Antibody Fv variants against a Hymenobacter protein

The starting design was an antibody Fv placed against a short helix, a loop and a strand of the type I restriction enzyme R protein N-terminal domain-containing protein from Hymenobacter. All structures and binding effects were computed, not measured.

Target sequence: MYTSTSRLRADLLVKSEDGTTQLIIEAKKSSRADIVGVAQVIREQVTATVSSSYFLFISTQKFWLWPPLAMEPTYEGDTATLLERYVDLTKVPLITLGGREFELLIYSWLSSIIFKPATTLLEMPGQQWLVTTGLHPLIYKGYIHLEAEVG

Starting design: VH: EVQLVESGGGLVQPGGSLRLSCAASGFEYSVLRSHWVRQAPGKGLEWVASILSYSGRTSYADSVKGRFTISADTSKNTAYLQMNSLRAEDTAVYYCARLEPLRDSSDANSLFYVMPYWGQGTLVTVSS VL: DIQMTQSPSSLSASVGDRVTITCRASQSIFSFLAWYQQKPGKAPKLLIYSASNLESGVPSRFSGSRSGTDFTLTISSLQPEDFATYYCQQNRFLPRTFGQGTKVEIK

Predicted starting complex, target first:
């Protein structure tokens, strides 16, 4: 029962085989100029009890990655480049998706890349950062959880 | 042009209090990633405290925990360092610095946070 | 907290000398290390970020490198304006700790 107690939920989580949460993903359908500041606040809220994980914030324009315990994001990429293999952006601009549709698109992306070896990701446009940021070995063949309780 | 201006330094007795200010101007937005770094006479740089103005997340060096409090007033683009229970070893020039992202030369999407902007420093002398 | 052990604490050198300063982190910080230069009476100036990237406007005689937890700042041919104190700073974890500094002096 959650009437007076907040339970933090993430849009997506990835756990390694040993059950360790390695990646927390939050998605927000927004093109606001100040969105990285909003992402910082959301990150603080959802990682308060899981400080050992990477945090990925994805808006319709850009995404940001925080490695574990980092105060600031260390990677900033283009969301269209990240997701273009999973949706025809000429027919479905990202801003036109509903919030749930956007989350499911991200799930499609994540489901695809989580089983690809590093050599494959390094040759995929928009996906090389998964390897170069150190995230890939932590989530490779991991377990994806949707709208999961953090902590 | 980006500027950081410290104020509030001076002479104070041990056990006393002082509040430093760091006014920021010339930034595109009012987000403050304010850091205080001090340098005792003839000594090296020592990080003191940090705040992110959006989240209010703060951190402190062990030497000042429980005695110093960093805060921000985003409406004034100003960060503060409240220094209580001052000791002789707190005597230093106090700099404020702003953390900014720089892009990696080999991967422009990689961000590294460094302190390219520093104020002129304000001297705090703790002496009986 | 991450301890940054910088060596030497001081050195004397002549114009034209190759100068090497090292900084060791107490645990892995990857490449999240910056180098700063400070002249007397002045605020520190950023030289190098991400272990090896030169900040805009920094002369190419400055370079940085990493080997595991060991970081090196090199000045290939020391100039008169390079006599200063140099600090490393780790930027991977809070608190963002500095090394104790290396003073580069004439002669």
């Amino acid at each position: 029962m959650y009437t007076s107690t907040s339970r933090l939920r993430a849009d997506l989580l990835v756990k390694s085989e040993d059950g360790t949460t390695q990646l927390i993903i939050e998605a927000k359908k927004s093109s606001r100029a100040d969105i990285v500041g909003v992402a910082q606040v959301i990150r603080e809220q959802v990682t308060a009890t899981v400080s050992s994980s990477y945090f990925l914030f994805i808006s319709t324009q850009k995404f940001w990655l925080w490695p574990p315990l980092a105060m600031e994001p260390t990677y900033e990429g283009d969301t269209a480049t990240l997701l273009e293999r999973y949706v025809d952006l000429t027919k479905v601009p990202l801003i036109t998706l509903g919030g749930r549709e956007f989350e499911l698109l991200i799930y499609s992306w994540l489901s695809s890349i989580i089983f690809k070896p590093a050599t494959t990701l390094l040759e995929m446009p928009g996906q090389q950062w998964l390897v170069t940021t150190g995230l890939h070995p932590l989530i490779y063949k991991g377990y994806i959880h949707l709208e999961a309780e953090v902590g | 042009e980006v500027q950081l201006v410290e104020s509030g330094g001076g002479l104070v007795q041990p056990g006393g209090s002082l509040r430093l200010s760091c006014a920021a101007s010339g930034f595109e937005y009012s987000v403050l990633r304010s850091h205080w770094v001090r340098q005792a006479p003839g000594k090296g740089l020592e990080w003191v405290a940090s705040i992110l103005s959006y989240s209010g997340r703060t951190s402190y060096a062990d030497s000042v925990k429980g005695r110093f409090t960093i805060s921000a007033d985003t409406s004034k683009n100003t960060a503060y360092l409240q220094m209580n229970s001052l000791r002789a070893e707190d005597t230093a020039v106090y700099y404020c610095a702003r953390l900014e992202p720089l892009r990696d030369s080999s991967d422009a999407n990689s961000l590294f946070y460094v302190m390219p902007y520093w104020g002129q420093g304000t001297l705090v002398t703790v002496s009986s | 907290d991450i301890q940054m052990t910088q060596s030497p604490s001081s050195l004397s050198a002549s114009v034209g000398d190759r100068v090497t300063i090292t900084c060791r982190a107490s645990q892995s910080i990857f490449s999240f290390l910056a180098w700063y230069q400070q002249k007397p009476g002045k605020a520190p100036k950023l030289l190098i970020y991400s272990a090896s990237n030169l900040e805009s406007g920094v002369p190419s005689r400055f370079s940085g490198s990493r080997s595991g937890t060991d970081f090196t700042l090199t000045i290939s041919s020391l100039q008169p304006e390079d006599f200063a104190t140099y600090y490393c700073q780790q930027n991977r974890f809070l608190p963002r700790t500095f090394g104790q500094g290396t003073k580069v002096e004439i002669k």

HC and LC denote the binder's heavy and light chains, numbered sequentially rather than by an antibody scheme. CDR-H3 ran along the target strand, with HC Asn109 and HC Leu111 making backbone hydrogen bonds to target Glu76 and Thr74, respectively. CDR-H2 faced the helix around target Gly37 to Glu44, and CDR-L3 lay along the target loop from Pro67 to Glu72. Salt bridges linked HC Arg57 to target Glu44, HC Arg103 to target Glu76 and LC Arg96 to target Glu72. Each variant was made from the current lead, initially this design.

Variant 1 combined HC Leu99→Pro with LC Arg92→Gly and gave a large predicted loss. HC Leu99 had rested against target Glu72, while LC Arg92 had touched target Pro67 and hydrogen-bonded to the Pro68 backbone. The variant could not be placed reliably, so its contacts were unknown. Proline may have distorted the base of CDR-H3, and glycine removed a side chain that reached the target loop, but their effects could not be separated.

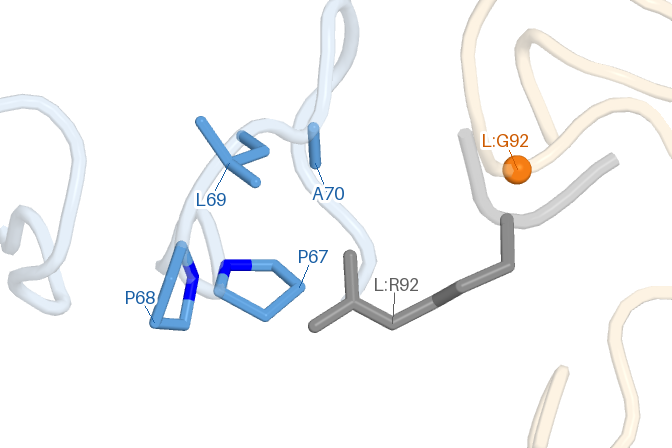
LC Arg92→Gly overlaid on the lead's pose near target Pro67 to Ala70, with the old side chain gray, the new residue orange and target residues blue. Here and below, any dashes link polar atoms that lie close in one sampled model; the description keeps to bonds found in a majority of the models.

With HC Tyr113→Arg, variant 2, the modelled interface deteriorated sharply. The tyrosine had lain against target Glu72 and Pro73 and hydrogen-bonded to the Pro73 backbone. No dependable binding mode emerged for arginine. Aromatic rings stack well on proline, and a positive charge near a glutamate was apparently no replacement for that fit.

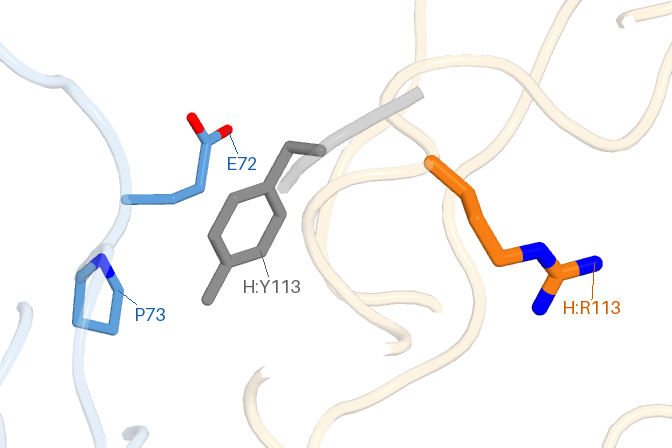
HC Tyr113→Arg superimposed on the lead's pose beside target Glu72 and Pro73.

HC Tyr54→Ser, in variant 3, brought a large predicted loss. This CDR-H2 tyrosine had covered target Gly37, and with serine the Fv's position became uncertain. A glycine leaves room on a helix for a flat ring to approach closely, and serine was probably too short to fill it.

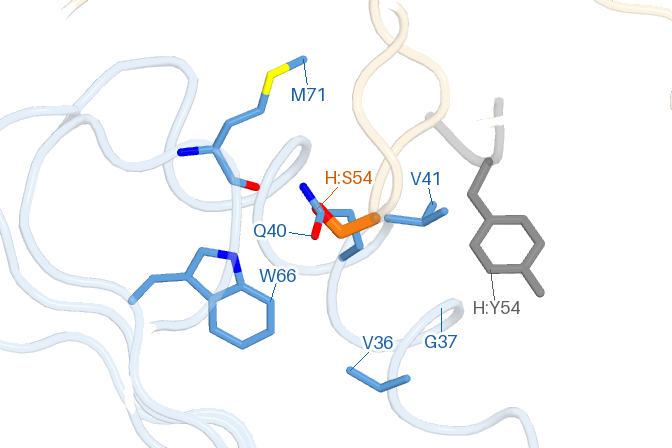
HC Tyr54→Ser on the lead's pose, with target Val36, Gly37, Gln40, Val41, Trp66 and Met71.

Variant 4 carried HC Arg103→Ser and HC Leu111→Arg, and predicted binding fell steeply. The first removed the charge that had paired with target Glu76. The second put a long, charged side chain where leucine had sat against target Thr74 and Glu76. Either could have unsettled CDR-H3 on the strand, but there was no trustworthy complex to inspect.

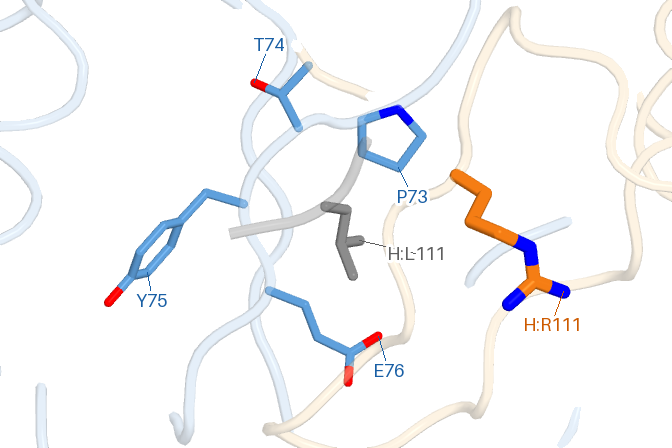
HC Leu111→Arg overlaid on the lead's pose along target Pro73 to Glu76.

In variant 5, HC Leu111→Thr and HC Tyr113→Trp made the modelled interface much worse. The original residues had together covered target Glu72, Pro73, Thr74 and Glu76; the new contacts could not be assigned with confidence. Threonine offers less nonpolar surface than leucine, and tryptophan may have been too bulky, although neither was tested alone.

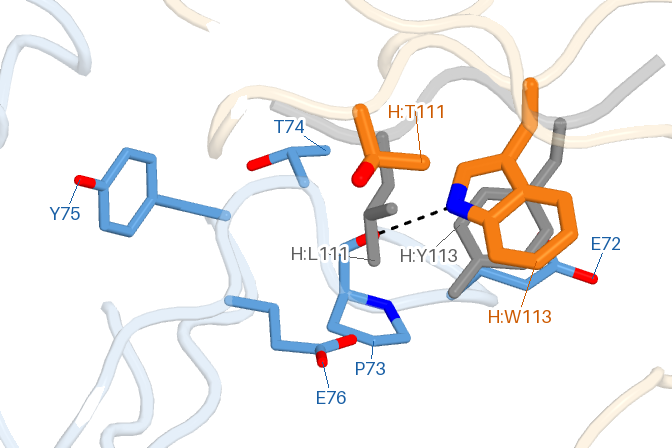
HC Tyr113→Trp and HC Leu111→Thr with target Glu72 to Glu76.

Pairing HC Asn109→Leu with HC Ser110→Gly in variant 6 produced a large predicted loss. Besides its backbone bond to target Glu76, HC Asn109 had hydrogen-bonded to target Tyr75 and nestled against both residues. HC Ser110 had only grazed target Thr74 and Tyr75. The variant found no convincing placement, perhaps because leucine lacked the polar amide or because glycine loosened the loop.

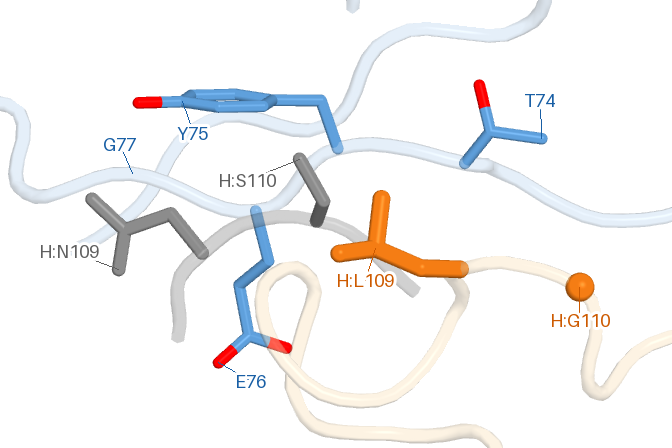
HC Asn109→Leu and HC Ser110→Gly on the lead's pose beside target Thr74 to Gly77.

Variant 7, LC Arg96→Lys, left predicted binding essentially unchanged. Lysine gave up the salt bridge to target Glu72 and leaned on target Met71 instead. HC Tyr113 lost its hydrogen bond to the target Pro73 backbone, while HC Tyr54 gained contact with target Asp34, and HC Leu111 with target Pro73 and Tyr75. The added packing may have offset the missing polar bonds, or those bonds may have contributed little. The starting design remained the current lead.

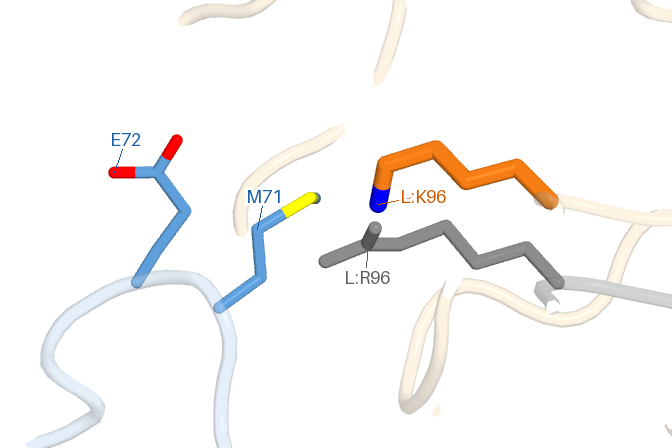
LC Arg96→Lys next to target Met71 and Glu72.

Variant 8 introduced HC Arg33→Tyr and LC Leu94→Asn, and the modelled interface improved. In CDR-H1, the arginine had made no consistent target contact, whereas tyrosine settled against target Glu72. LC Asn94 touched target Met71 just as leucine had. Elsewhere, HC Leu52 lost contact with target Met71, and HC Tyr113 lost its hydrogen bond to the target Pro73 backbone. The new ring contact was a plausible contributor, but the predicted gain belonged to the pair. This variant became the current lead.

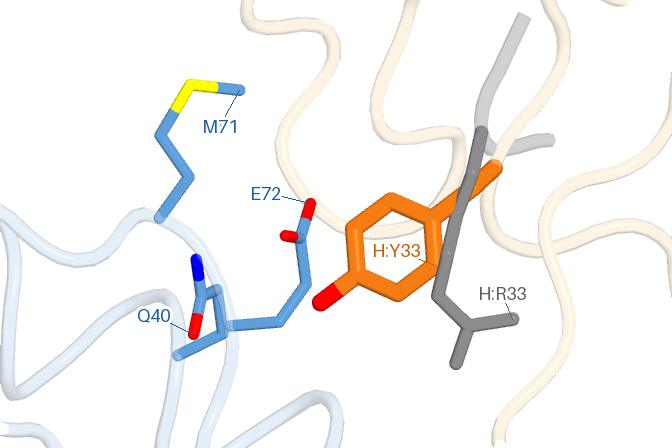
HC Arg33→Tyr with target Gln40, Met71 and Glu72.

HC Asn109→Asp and HC Leu111→Ile, together in variant 9, caused a large predicted loss. Both original residues had paired with the target backbone along Thr74 to Glu76, and the variant's orientation was unreliable. The substitutions preserved size, but aspartate brought a negative charge near target Glu76, and isoleucine moved the side-chain branch closer to the backbone. Repulsion, altered shape or both may have been responsible.

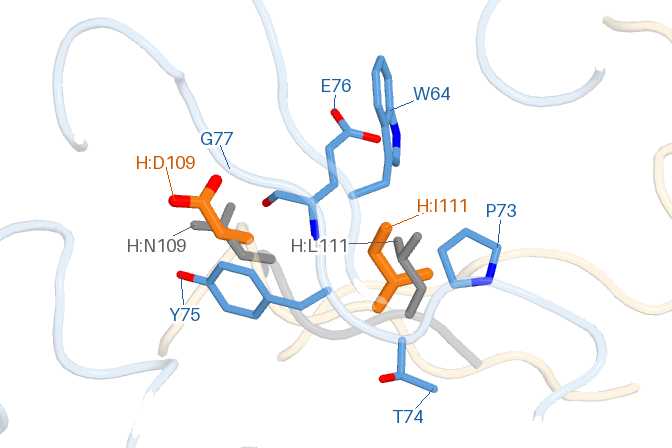
HC Leu111→Ile and HC Asn109→Asp with target Trp64 and Pro73 to Gly77.

For variant 10, HC Asn109→Val alone, the modelled interface deteriorated severely. Valine has no side-chain group that could hydrogen-bond to target Tyr75, and its branching restricts the backbone. No credible complex was obtained to show which mattered, but a substitution at this position was enough by itself to disrupt the predicted binding mode.

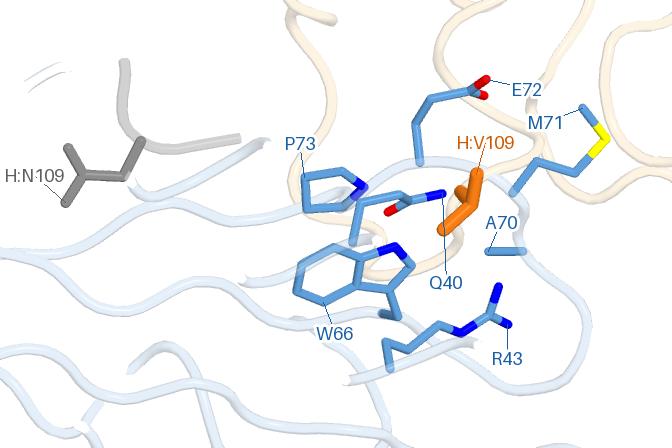
HC Asn109→Val superimposed on the lead's pose, with target Gln40, Arg43, Trp66 and Ala70 to Pro73.

Variant 11 joined HC Tyr54→Asp to LC Phe93→Met and showed a predicted loss. In place of a ring over target Gly37, HC Asp54 sat against target Asp34, bringing like charges together. LC Met93 contacted target Met71, whereas phenylalanine had contacted Leu69. LC Arg92 picked up target Leu69 and a backbone hydrogen bond to Met71, while LC Asn94 lost its contact with that methionine. Charge repulsion was a likely cost, though the rearranged CDR-L3 contacts may also have counted.

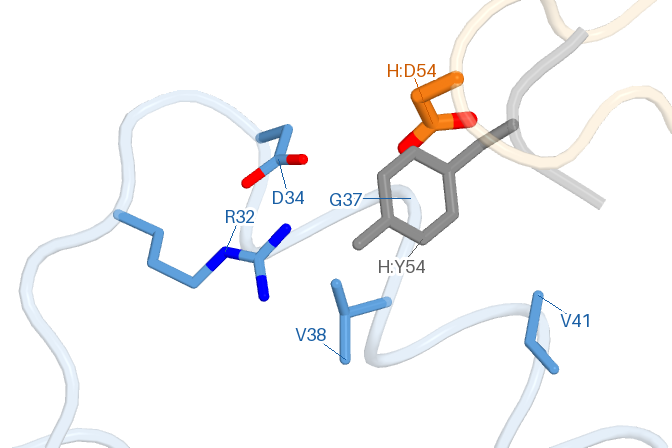
HC Tyr54→Asp among target Arg32, Asp34, Gly37, Val38 and Val41.

HC Asn109→Gly, variant 12, weakened predicted binding. Glycine kept the backbone hydrogen bond to target Glu76 but lost the bond to Tyr75 and the packing against both. HC Tyr113 regained its bond to the target Pro73 backbone, and LC Asn94 no longer touched target Met71. The loss was milder than with valine, possibly because glycine, like asparagine, tolerates backbone shapes that valine resists. The remaining deficit suggested that the asparagine side chain mattered too. Variant 8 stayed the current lead.

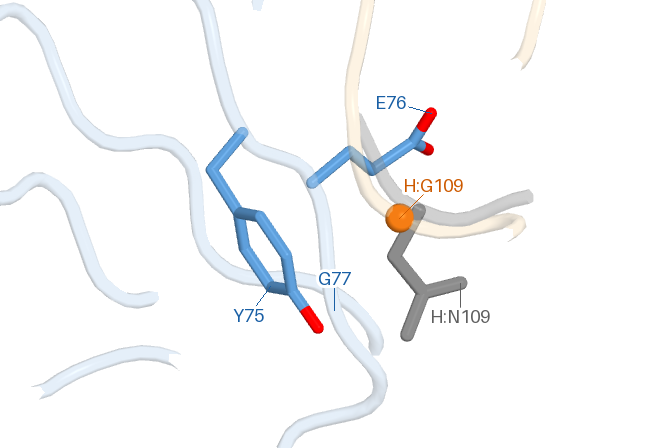
HC Asn109→Gly beside target Tyr75, Glu76 and Gly77.

In variant 13, LC Ile29→Val and LC Phe30→Tyr yielded a predicted gain. Neither CDR-L1 position made a persistent target contact before or after, and the only addition was LC Arg92 touching target Ala70. The contacts did not clearly explain the result, although an indirect adjustment of neighbouring CDR-L3 was possible. Both substitutions were carried into the current lead.

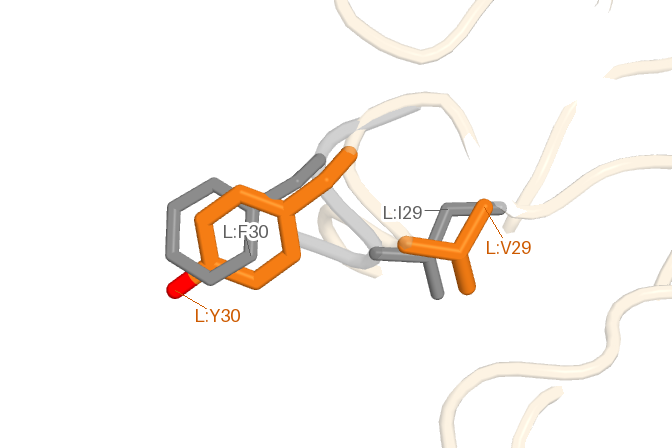
LC Ile29→Val and LC Phe30→Tyr, with no target residue near enough to be drawn.

With HC Leu52→Phe in variant 14, the modelled interface improved. Phenylalanine rested on target Gln40 as leucine had, while nearby HC Tyr54 gained contacts with target Val38 and Val41. The larger ring may have helped position CDR-H2 so that the tyrosine covered more of the helix's nonpolar surface. This variant took over as the current lead.

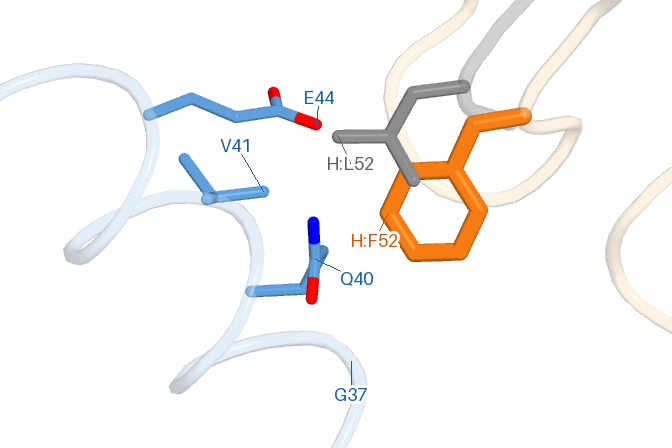
HC Leu52→Phe facing target Gly37, Gln40, Val41 and Glu44.

Variant 15 made HC Tyr113→Arg in this newer background, and the predicted loss was large. The lead's tyrosine still lay against target Glu72 and Pro73 but no longer hydrogen-bonded to the Pro73 backbone. Arginine again left the complex poorly defined, which pointed to ring packing, more than that bond, as the tyrosine's contribution.

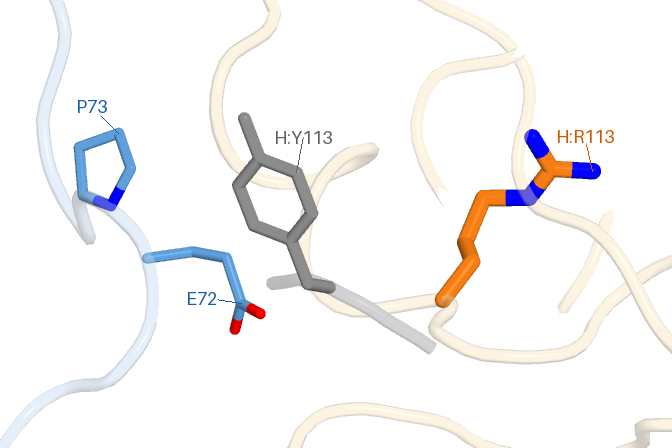
HC Tyr113→Arg overlaid on the lead's pose near target Glu72 and Pro73.

Variant 14 was the best design overall, with a confidently modelled interface and a large predicted gain over the start. It carried HC Arg33→Tyr, HC Leu52→Phe, LC Ile29→Val, LC Phe30→Tyr and LC Leu94→Asn.

Final design: VH: EVQLVESGGGLVQPGGSLRLSCAASGFEYSVLYSHWVRQAPGKGLEWVASIFSYSGRTSYADSVKGRFTISADTSKNTAYLQMNSLRAEDTAVYYCARLEPLRDSSDANSLFYVMPYWGQGTLVTVSS VL: DIQMTQSPSSLSASVGDRVTITCRASQSVYSFLAWYQQKPGKAPKLLIYSASNLESGVPSRFSGSRSGTDFTLTISSLQPEDFATYYCQQNRFNPRTFGQGTKVEIK

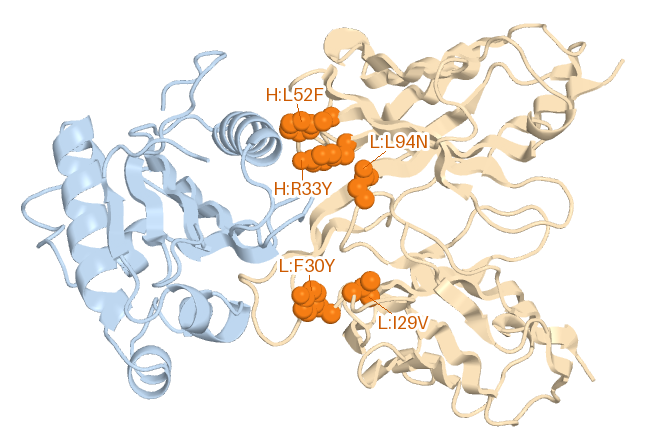
The whole final complex, with the target pale blue, the binder pale orange and the side chains that differ from the start as orange spheres.

The predictions favored a binder that paired CDR-H3 with the backbone of target Thr74 to Glu76, using a small neutral amide at HC Asn109 and an aromatic ring at HC Tyr113 over target Glu72 and Pro73. They also supported keeping nonpolar HC Leu99 and HC Leu111 and positively charged HC Arg103 and LC Arg92, though these were only changed in pairs. On the target helix they favored aromatic side chains, with HC Phe52 on Gln40 and HC Tyr54 across Asp34, Gly37, Val38 and Val41; in the final model that tyrosine also hydrogen-bonded to target Arg32. Around target Met71 and Glu72, HC Tyr33 and LC Asn94 were preferred as a pair, and LC position 96 accepted arginine or lysine. LC Val29 with LC Tyr30 helped without steady target contact. The predictions disfavored valine or glycine at HC 109, arginine at HC 113 and serine at HC 54, and, on the weaker evidence of paired substitutions, acidic side chains beside target Asp34 or Glu76.